# Fitting a minibinder to a metallo-beta-lactamase superfamily protein

How do you cover a surface where acidic side chains, basic side chains and aromatic rings sit side by side? Every charge a binder buries gives up water, and a group that suits one neighbour may repel the next. That is the problem posed by our target, a metallo-beta-lactamase superfamily protein from Hyphomicrobiales, possibly one domain of it.

Here is the target: MGLMFKALSGLGPKQPATFLVEAEGRRIIFDLGEEKATGRRADLSNLGKVDAVVISHGHFDHIGALENLEMLGNPALYASGSVLARIDRPANAQELPVYGETEIAGLRAKTGRDGHAIGGVWTFLDVAGGFIYMGDHTDESNVFAFDPPPPAATIVLDASYGDADEPRSAQIGDILQLTANGRVLIPIPPDGRGIEMALIADEAGRKIAIDENVRKYLRRIAGPDREFALPGVAERAGHLAESADDAADPGAKADVFLAADADGDFGVSGEIIDRYLRDLSVVFTGHLHKSTRGYKMVQDGEAVFRRYNVHPTLPQNVRLARAVNASTVVPAFADPGYLSAFETAFAPARVDLSGAFATG

And here is our 85-residue starting minibinder: DKKEEYKEKAKKFLKSFKKDFKNHPGALKKVEKFVDDLLNFEDDDEKGEKKNRKKIKKLAKTLPEEERVIFYKAYLYYFLGFDFD

Here is the predicted structure of the unmutated complex.
Amino acid sequence: MGLMFKALSGLGPKQPATFLVEAEGRRIIFDLGEEKATGRRADLSNLGKVDAVVISHGHFDHIGALENLEMLGNPALYASGSVLARIDRPANAQELPVYGETEIAGLRAKTGRDGHAIGGVWTFLDVAGGFIYMGDHTDESNVFAFDPPPPAATIVLDASYGDADEPRSAQIGDILQLTANGRVLIPIPPDGRGIEMALIADEAGRKIAIDENVRKYLRRIAGPDREFALPGVAERAGHLAESADDAADPGAKADVFLAADADGDFGVSGEIIDRYLRDLSVVFTGHLHKSTRGYKMVQDGEAVFRRYNVHPTLPQNVRLARAVNASTVVPAFADPGYLSAFETAFAPARVDLSGAFATG
Amino acid sequence: DKKEEYKEKAKKFLKSFKKDFKNHPGALKKVEKFVDDLLNFEDDDEKGEKKNRKKIKKLAKTLPEEERVIFYKAYLYYFLGFDFD
């Protein structure tokens, strides 16, 4: 029995995730994303009814198009309890295990922690020799646990960084050096990178101020979402959530200010930049769209850019593909210019950038 | 209440947009009209929210790329509570 795969969106760079799998008479969509800078989504107008939608995690480029459930026939929605708690839960929602076996549309399945964000899971379907959708993943987090997925013939993995090979540990070292000599603002999204940076800076002995968004997610990983944390992290997050100063307070005193929004346009990060532009350093650690304040600040020499990896490097993806013994690798979210590098790195596995194939 | 909270979000959104788009008076007028409509928003159910999302996307398409990106990010941040990488 075979499998049909189609990337409705998400094969190319910055594309929102929406992937179709057909196997054993079932039609399953993985993620319903929307691109946050443009509002772009997959075109589903001719797809028809599906049997299930599976959400990997709660980031907008994976969940932002949930209103499209209606045009898909209101299928069963599968997501982790953490993700379901953050949305208007449909009546037919099904909770995925954090790490364990389950069924998806009557197919044997397994899920496990993806290491990327609160509530994030990869999904294994026991079809056609095994199929894995990783969503976004990393095994480099010092906060979020990563569960190794089982062997599978096909894996869809996060290749958004192309052939990058710089480990996160080197980036942490550089960022900590930038915070060593006084007041630094690091604009961040609070889920994922935000709480990771807060815990890193705290462990390094920095005095921390955070906004309410970061504090909320520290409390979530300390409490209801602690199953996604590495050992000991929930306790540290709980202590930091209560001890950190308020970044929104004009009188706050800290070595490191961590606040949303991640580009410095809005929210507490935007307010801090407006208030203190010449009196603190600003370090941006993630992708900056050319229209954002952060992009313009870096271009004008008013802020520094130092990437903090939230996606896997190519060596990490090679280790993953080999650990599951994949014969087909789909490098999602990647510039097609990396095809030759991927074919070399993943050999002898077949690399598929066509976005449409069948097995069996 | 939810309606009053939504009105405050609309005011913060408009304030931010005026700052970023002062050099684009045509776009600013379109956004001011939309925010006025939001401030008179009577439906707080899922159907009303879908209508507002459609209006926002239609308005975004009429804006130059730079204003469109900032406008849509502001909407996601202030109205939907998303601030992800």

Every structure and binding effect here is a model's prediction, not an experimental finding.

The binder meets this loop-rich site mainly through its third and fourth helices and its tail, with help from its first helix. Each round edits the best design so far, which we call the incumbent.

## 1. Round one: p.Phe84Asp

The p.Phe84Asp variant's predicted affinity for the target increases. Look at the binder's tail, where the phenylalanine only grazes target Lys36 and Pro189. The aspartate forms a salt bridge and a backbone hydrogen bond with Lys36, hydrogen-bonds to the target's Phe60 backbone, and rests against its His59 and Asp191. These polar partners apparently outweigh repulsion from target Asp61 and Asp191. This is our new incumbent.

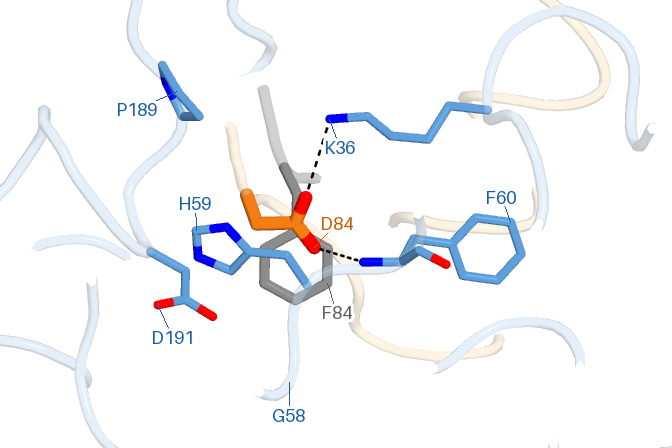
The p.Phe84Asp edit beside Lys36, His59, Phe60 and Asp191, with the old side chain gray, the new one orange and target residues blue. Here and below, any dashes link polar atoms that lie close in one sampled model; a bond that most other predictions lack is treated as absent in the text.

## 2. Round two: p.Glu66Asp

The p.Glu66Asp edit sharply weakens predicted binding. Binder Glu66, on the fourth helix, only brushes target Ser291, and aspartate keeps its charge while losing one methylene. Yet the variant has no reliable docked position. The contacts don't explain so large an effect, and we keep the incumbent.

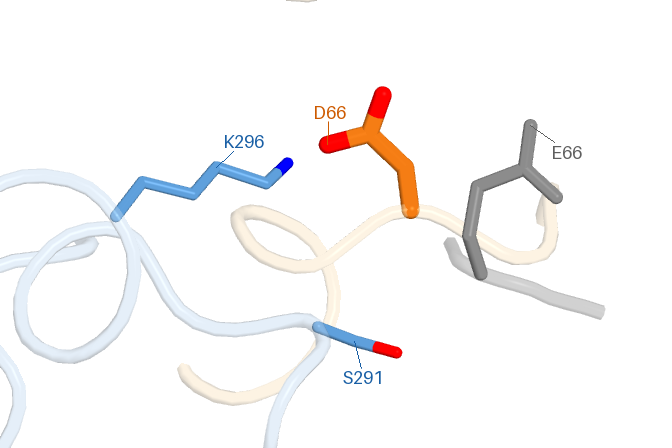
The p.Glu66Asp variant laid onto the earlier pose, near target Ser291 and Lys296.

## 3. Round three: p.Lys57Arg, p.Glu66Tyr, p.Lys73Met

With p.Lys57Arg, p.Glu66Tyr and p.Lys73Met in place, the binder is predicted to fall far short of the incumbent. In the incumbent, third-helix Lys57 pairs with target Glu34, while fourth-helix Lys73 pairs with target Asp261, Asp263 and Asp265. Methionine cannot answer that acidic cluster, which makes it a plausible suspect. But the other two positions also change shape, and no dependable pose remains to inspect. We discard all three.

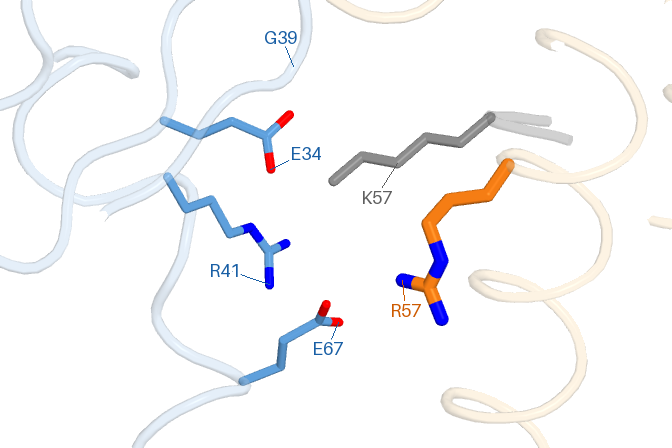
The p.Lys57Arg edit laid onto the earlier pose, near target Glu34, Gly39, Arg41 and Glu67.

## 4. Round four: p.Tyr72Arg, p.Asp84Ser

Next come p.Tyr72Arg and p.Asp84Ser, which together seem to hurt modelled binding. On the fourth helix, arginine trades the tyrosine's hydrogen bond to target Glu34 for a salt bridge, and reaches the target's Lys36 backbone. In the tail, serine gives up the aspartate's salt bridge and hydrogen bonds, leaving only glancing contacts. That loss is the likelier cause, though the edits are not separated. The incumbent stays.

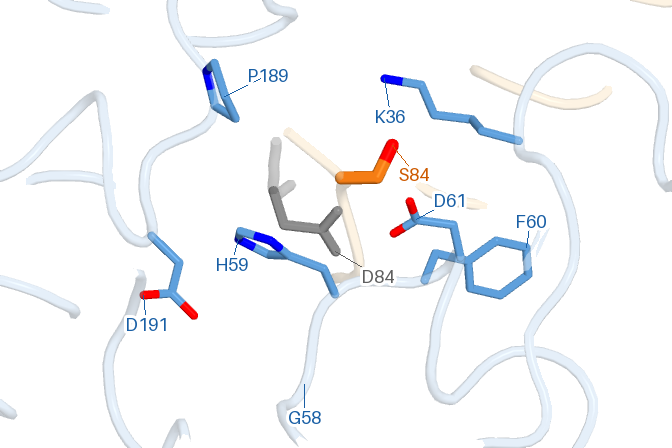
The p.Asp84Ser edit among target Lys36, His59, Phe60, Asp61 and Pro189.

## 5. Round five: p.Lys50Leu, p.Val69Leu, p.Asp83Ile

We now make p.Lys50Leu, p.Val69Leu and p.Asp83Ile, and the predicted outcome is a decline in binding. Both leucines keep their predecessors' contacts, position 50 with target Glu67 and position 69 with target Ala37 and His289. In the tail, isoleucine still lies against target Pro190 but loses the aspartate's hydrogen bonds to target Asn213, Tyr217 and the Asp191 backbone. Perhaps nonpolar bulk cannot replace those bonds. None of these edits goes forward.

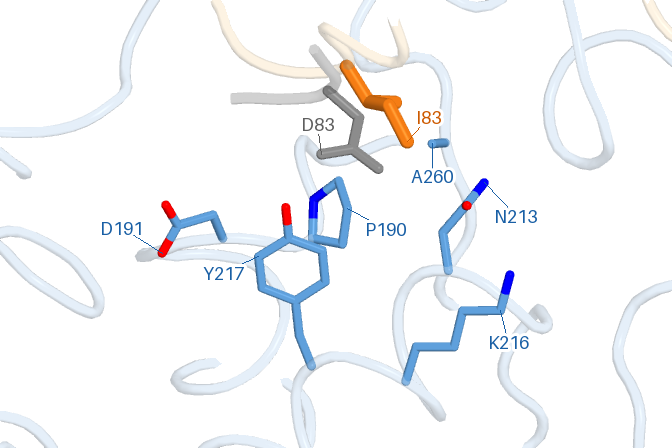
The p.Asp83Ile edit near target Pro190, Asp191, Asn213 and Tyr217.

## 6. Round six: p.Tyr77Thr, p.Gly81Ile, p.Asp84Tyr

For the variant carrying p.Tyr77Thr, p.Gly81Ile and p.Asp84Tyr, computed affinity drops steeply. No convincing complex emerges, so we reason from the incumbent. Threonine removes a fourth-helix ring that lies on target Ala260 and Phe266. Isoleucine replaces a flexible tail glycine, and tyrosine removes the charge paired with target Lys36. Any of these could contribute, and we keep none.

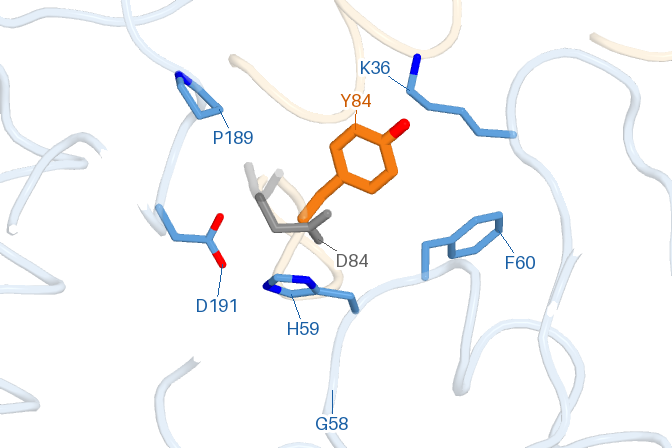
The p.Asp84Tyr edit with target Lys36, His59, Phe60 and Asp191.

## 7. Round seven: p.Asp20His, p.Tyr77Phe

The pair p.Asp20His and p.Tyr77Phe improves predicted binding. On the first helix, histidine replaces an acid that hardly reaches the target. It sits against target Asp265 and Phe266 and hydrogen-bonds to the Asp265 backbone. Binder Phe77 gives up the tyrosine's hydrogen bond to target Asn213, but its packing extends from Ala260 and Phe266 to Asp261 and Gly267. Both edits plausibly improve the fit around this loop, and they enter the incumbent together.

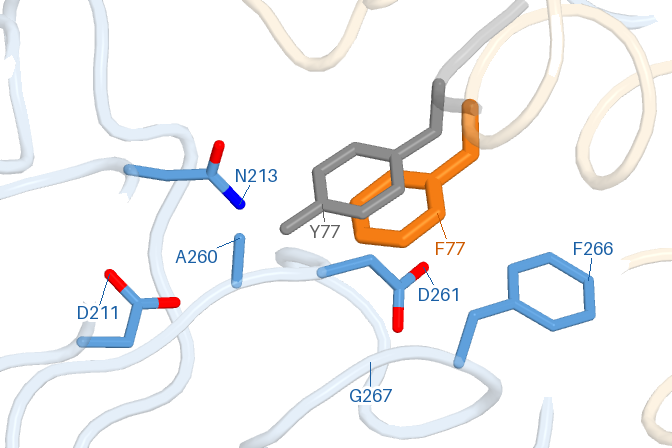
The p.Tyr77Phe edit beside target Asn213, Ala260, Asp261, Phe266 and Gly267.

## 8. Round eight: p.Lys19Leu, p.Phe82Met, p.Asp83Ala

With p.Lys19Leu, p.Phe82Met and p.Asp83Ala, the modelled binder appears to underperform the incumbent. Leucine removes the first helix's salt bridge to target Asp274. In the tail, methionine holds target Phe60 but lets go of Ile63. Alanine keeps target Pro190 but loses Pro189, Asp261 and a hydrogen bond to the Ala262 backbone. Each edit gives something up, so we cannot assign the blame. The incumbent stands.

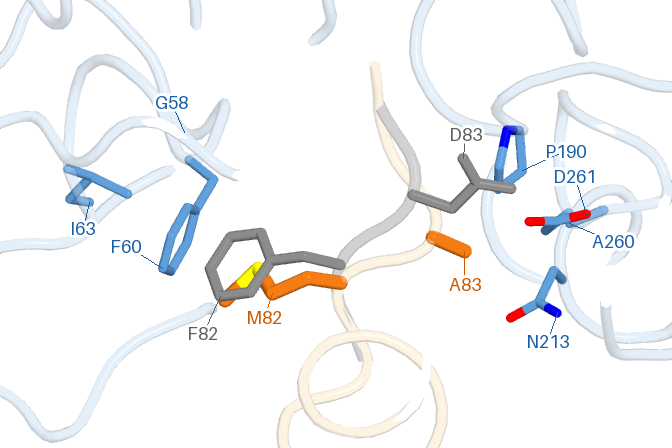
The p.Asp83Ala and p.Phe82Met edits near target Phe60, Ile63, Pro190 and Asp261.

## 9. Round nine: p.Val69Ser, p.Lys73Arg

Taken together, p.Val69Ser and p.Lys73Arg seem to matter little for predicted binding. Serine exchanges valine's packing on target His289 and Ser291 for hydrogen bonds to Ser291 and the Ala37 backbone. Arginine keeps the salt bridge to target Asp263 and adds Asp265. Meanwhile, binder Asp84 loses its salt bridge to target Lys36. Gains and losses may cancel, and we stay with the incumbent.

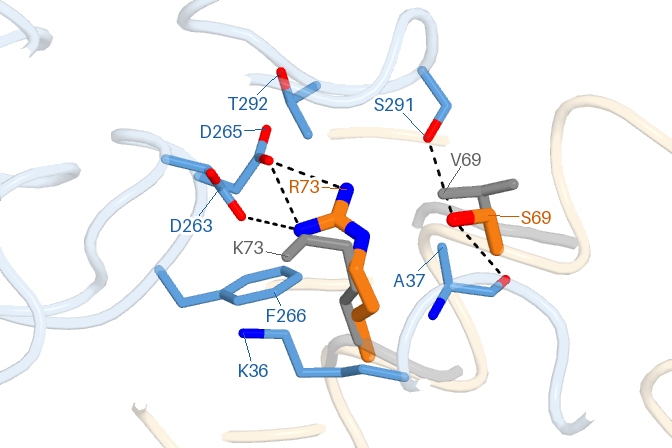
The p.Lys73Arg and p.Val69Ser edits among target Ala37, Asp263, Asp265, Phe266 and Ser291.

## 10. Round ten: p.Arg53Gln, p.Ile70Asn

We introduce p.Arg53Gln and p.Ile70Asn, and computed binding declines. On the third helix, glutamine loses arginine's salt bridge to target Glu34 and its hydrogen bond to the Gly64 backbone. On the fourth, asparagine hydrogen-bonds to the target's Ser291 backbone but abandons isoleucine's packing on Phe266 and Thr292. The new bond probably cannot repay these losses. Neither edit is kept.

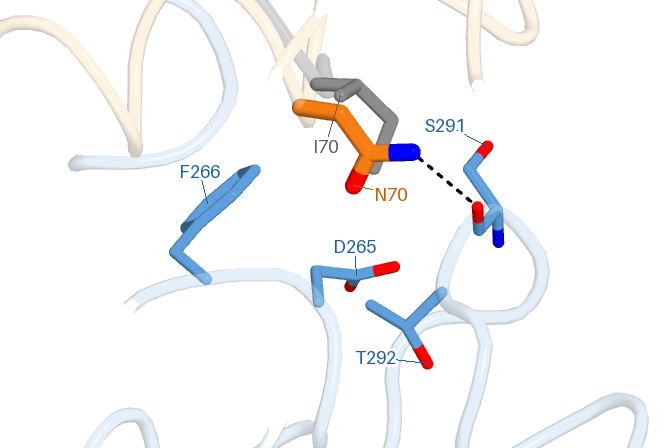
The p.Ile70Asn edit beside target Phe266, Ser291 and Thr292.

## 11. Round eleven: p.Phe17Met, p.Tyr72Leu, p.Ala74Gly

With p.Phe17Met, p.Tyr72Leu and p.Ala74Gly, predicted affinity increases. First-helix Met17 and fourth-helix Gly74 only skim target Phe266, which the alanine used to press against. Leucine loses the tyrosine's hydrogen bond to target Glu34 and keeps only its packing on Thr38. Binder Lys73, however, now lies against target Ala37 and Phe266. Smaller side chains might let the helix settle differently, but the contacts don't clearly explain the gain. All three join the incumbent.

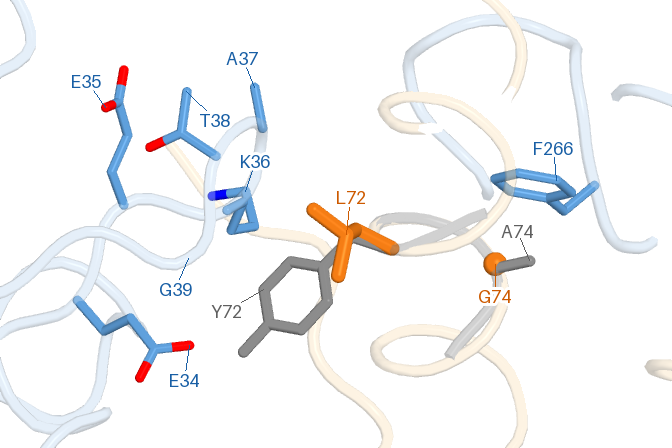
The p.Tyr72Leu and p.Ala74Gly edits with target Glu34, Lys36, Thr38 and Phe266.

## 12. Round twelve: p.Lys57Met, p.Glu66Asp, p.Phe82Met

Combining p.Lys57Met, p.Glu66Asp and p.Phe82Met has essentially no effect on predicted binding. Binder Met57 loses the salt bridge to target Glu34 but also escapes repulsion from Arg41. Binder Asp66 exchanges a salt bridge to target Lys296 for a hydrogen bond to Ser291. Binder Met82 keeps target Phe60 while losing Ile63 and Arg86. Notice that p.Glu66Asp, so costly in round two, is tolerated here, so its effect apparently depends on context. The incumbent remains.

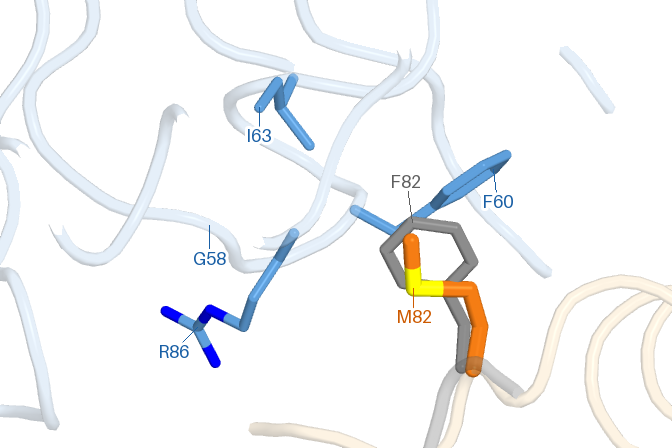
The p.Phe82Met edit near target Phe60, Ile63 and Arg86.

## 13. Round thirteen: p.Glu46Lys

With p.Glu46Lys in place, the binder appears to match the incumbent in predicted binding. The glutamate, in a binder loop, has no lasting target contact, and the lysine only grazes target Asp88. The charge reversal is probably too peripheral to matter, and we leave it out.

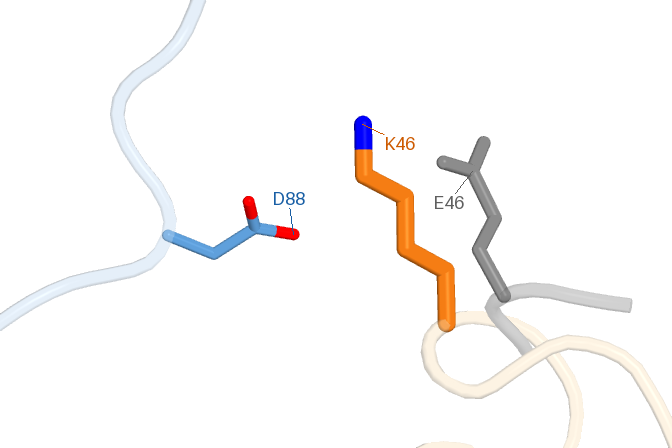
The p.Glu46Lys edit near target Asp88.

## What this target wants

Our best design comes from round eleven. It carries p.Phe17Met, p.Asp20His, p.Tyr72Leu, p.Ala74Gly, p.Tyr77Phe and p.Phe84Asp, and is predicted to bind far better than the start, with a confidently modelled interface.

Here is its sequence: DKKEEYKEKAKKFLKSMKKHFKNHPGALKKVEKFVDDLLNFEDDDEKGEKKNRKKIKKLAKTLPEEERVIFLKGYLFYFLGFDDD

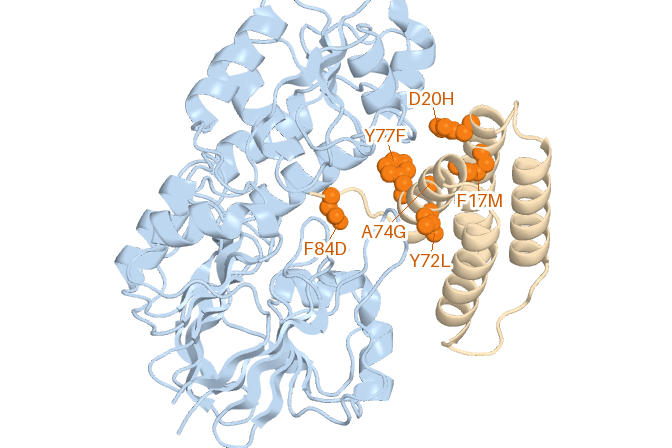
The final complex, with the target pale blue, the binder pale orange and side chains that differ from the start as orange spheres.

So what do the predictions favor? First, an acidic tail. Binder Asp84, facing target Lys36, is the only gain isolated by a single edit. Binder Asp83 hydrogen-bonds to the target's Ala262 backbone, and Asp85 pairs with its Arg193.

Second, they favor a close fit around target Phe266, supplied by binder His20, nonpolar Ile70, and aromatic Phe77 and Tyr78. Target Phe60 is covered by hydrophobic binder Leu76 and Phe82.

Third, they favor basic side chains opposite the target's acids: binder Lys73 at Asp263, Arg53 at Glu34, and Lys19 at Asp274. Arginine at position 73 looks tolerable.

The predictions argue against removing the acid at binder position 83 or 84, stripping the charge from 19, 53 or 73, or putting small polar residues at 70 or 77. Most of these warnings rest on combined edits, so treat them as leads, and recheck even a conservative edit, such as p.Glu66Asp, in each new background.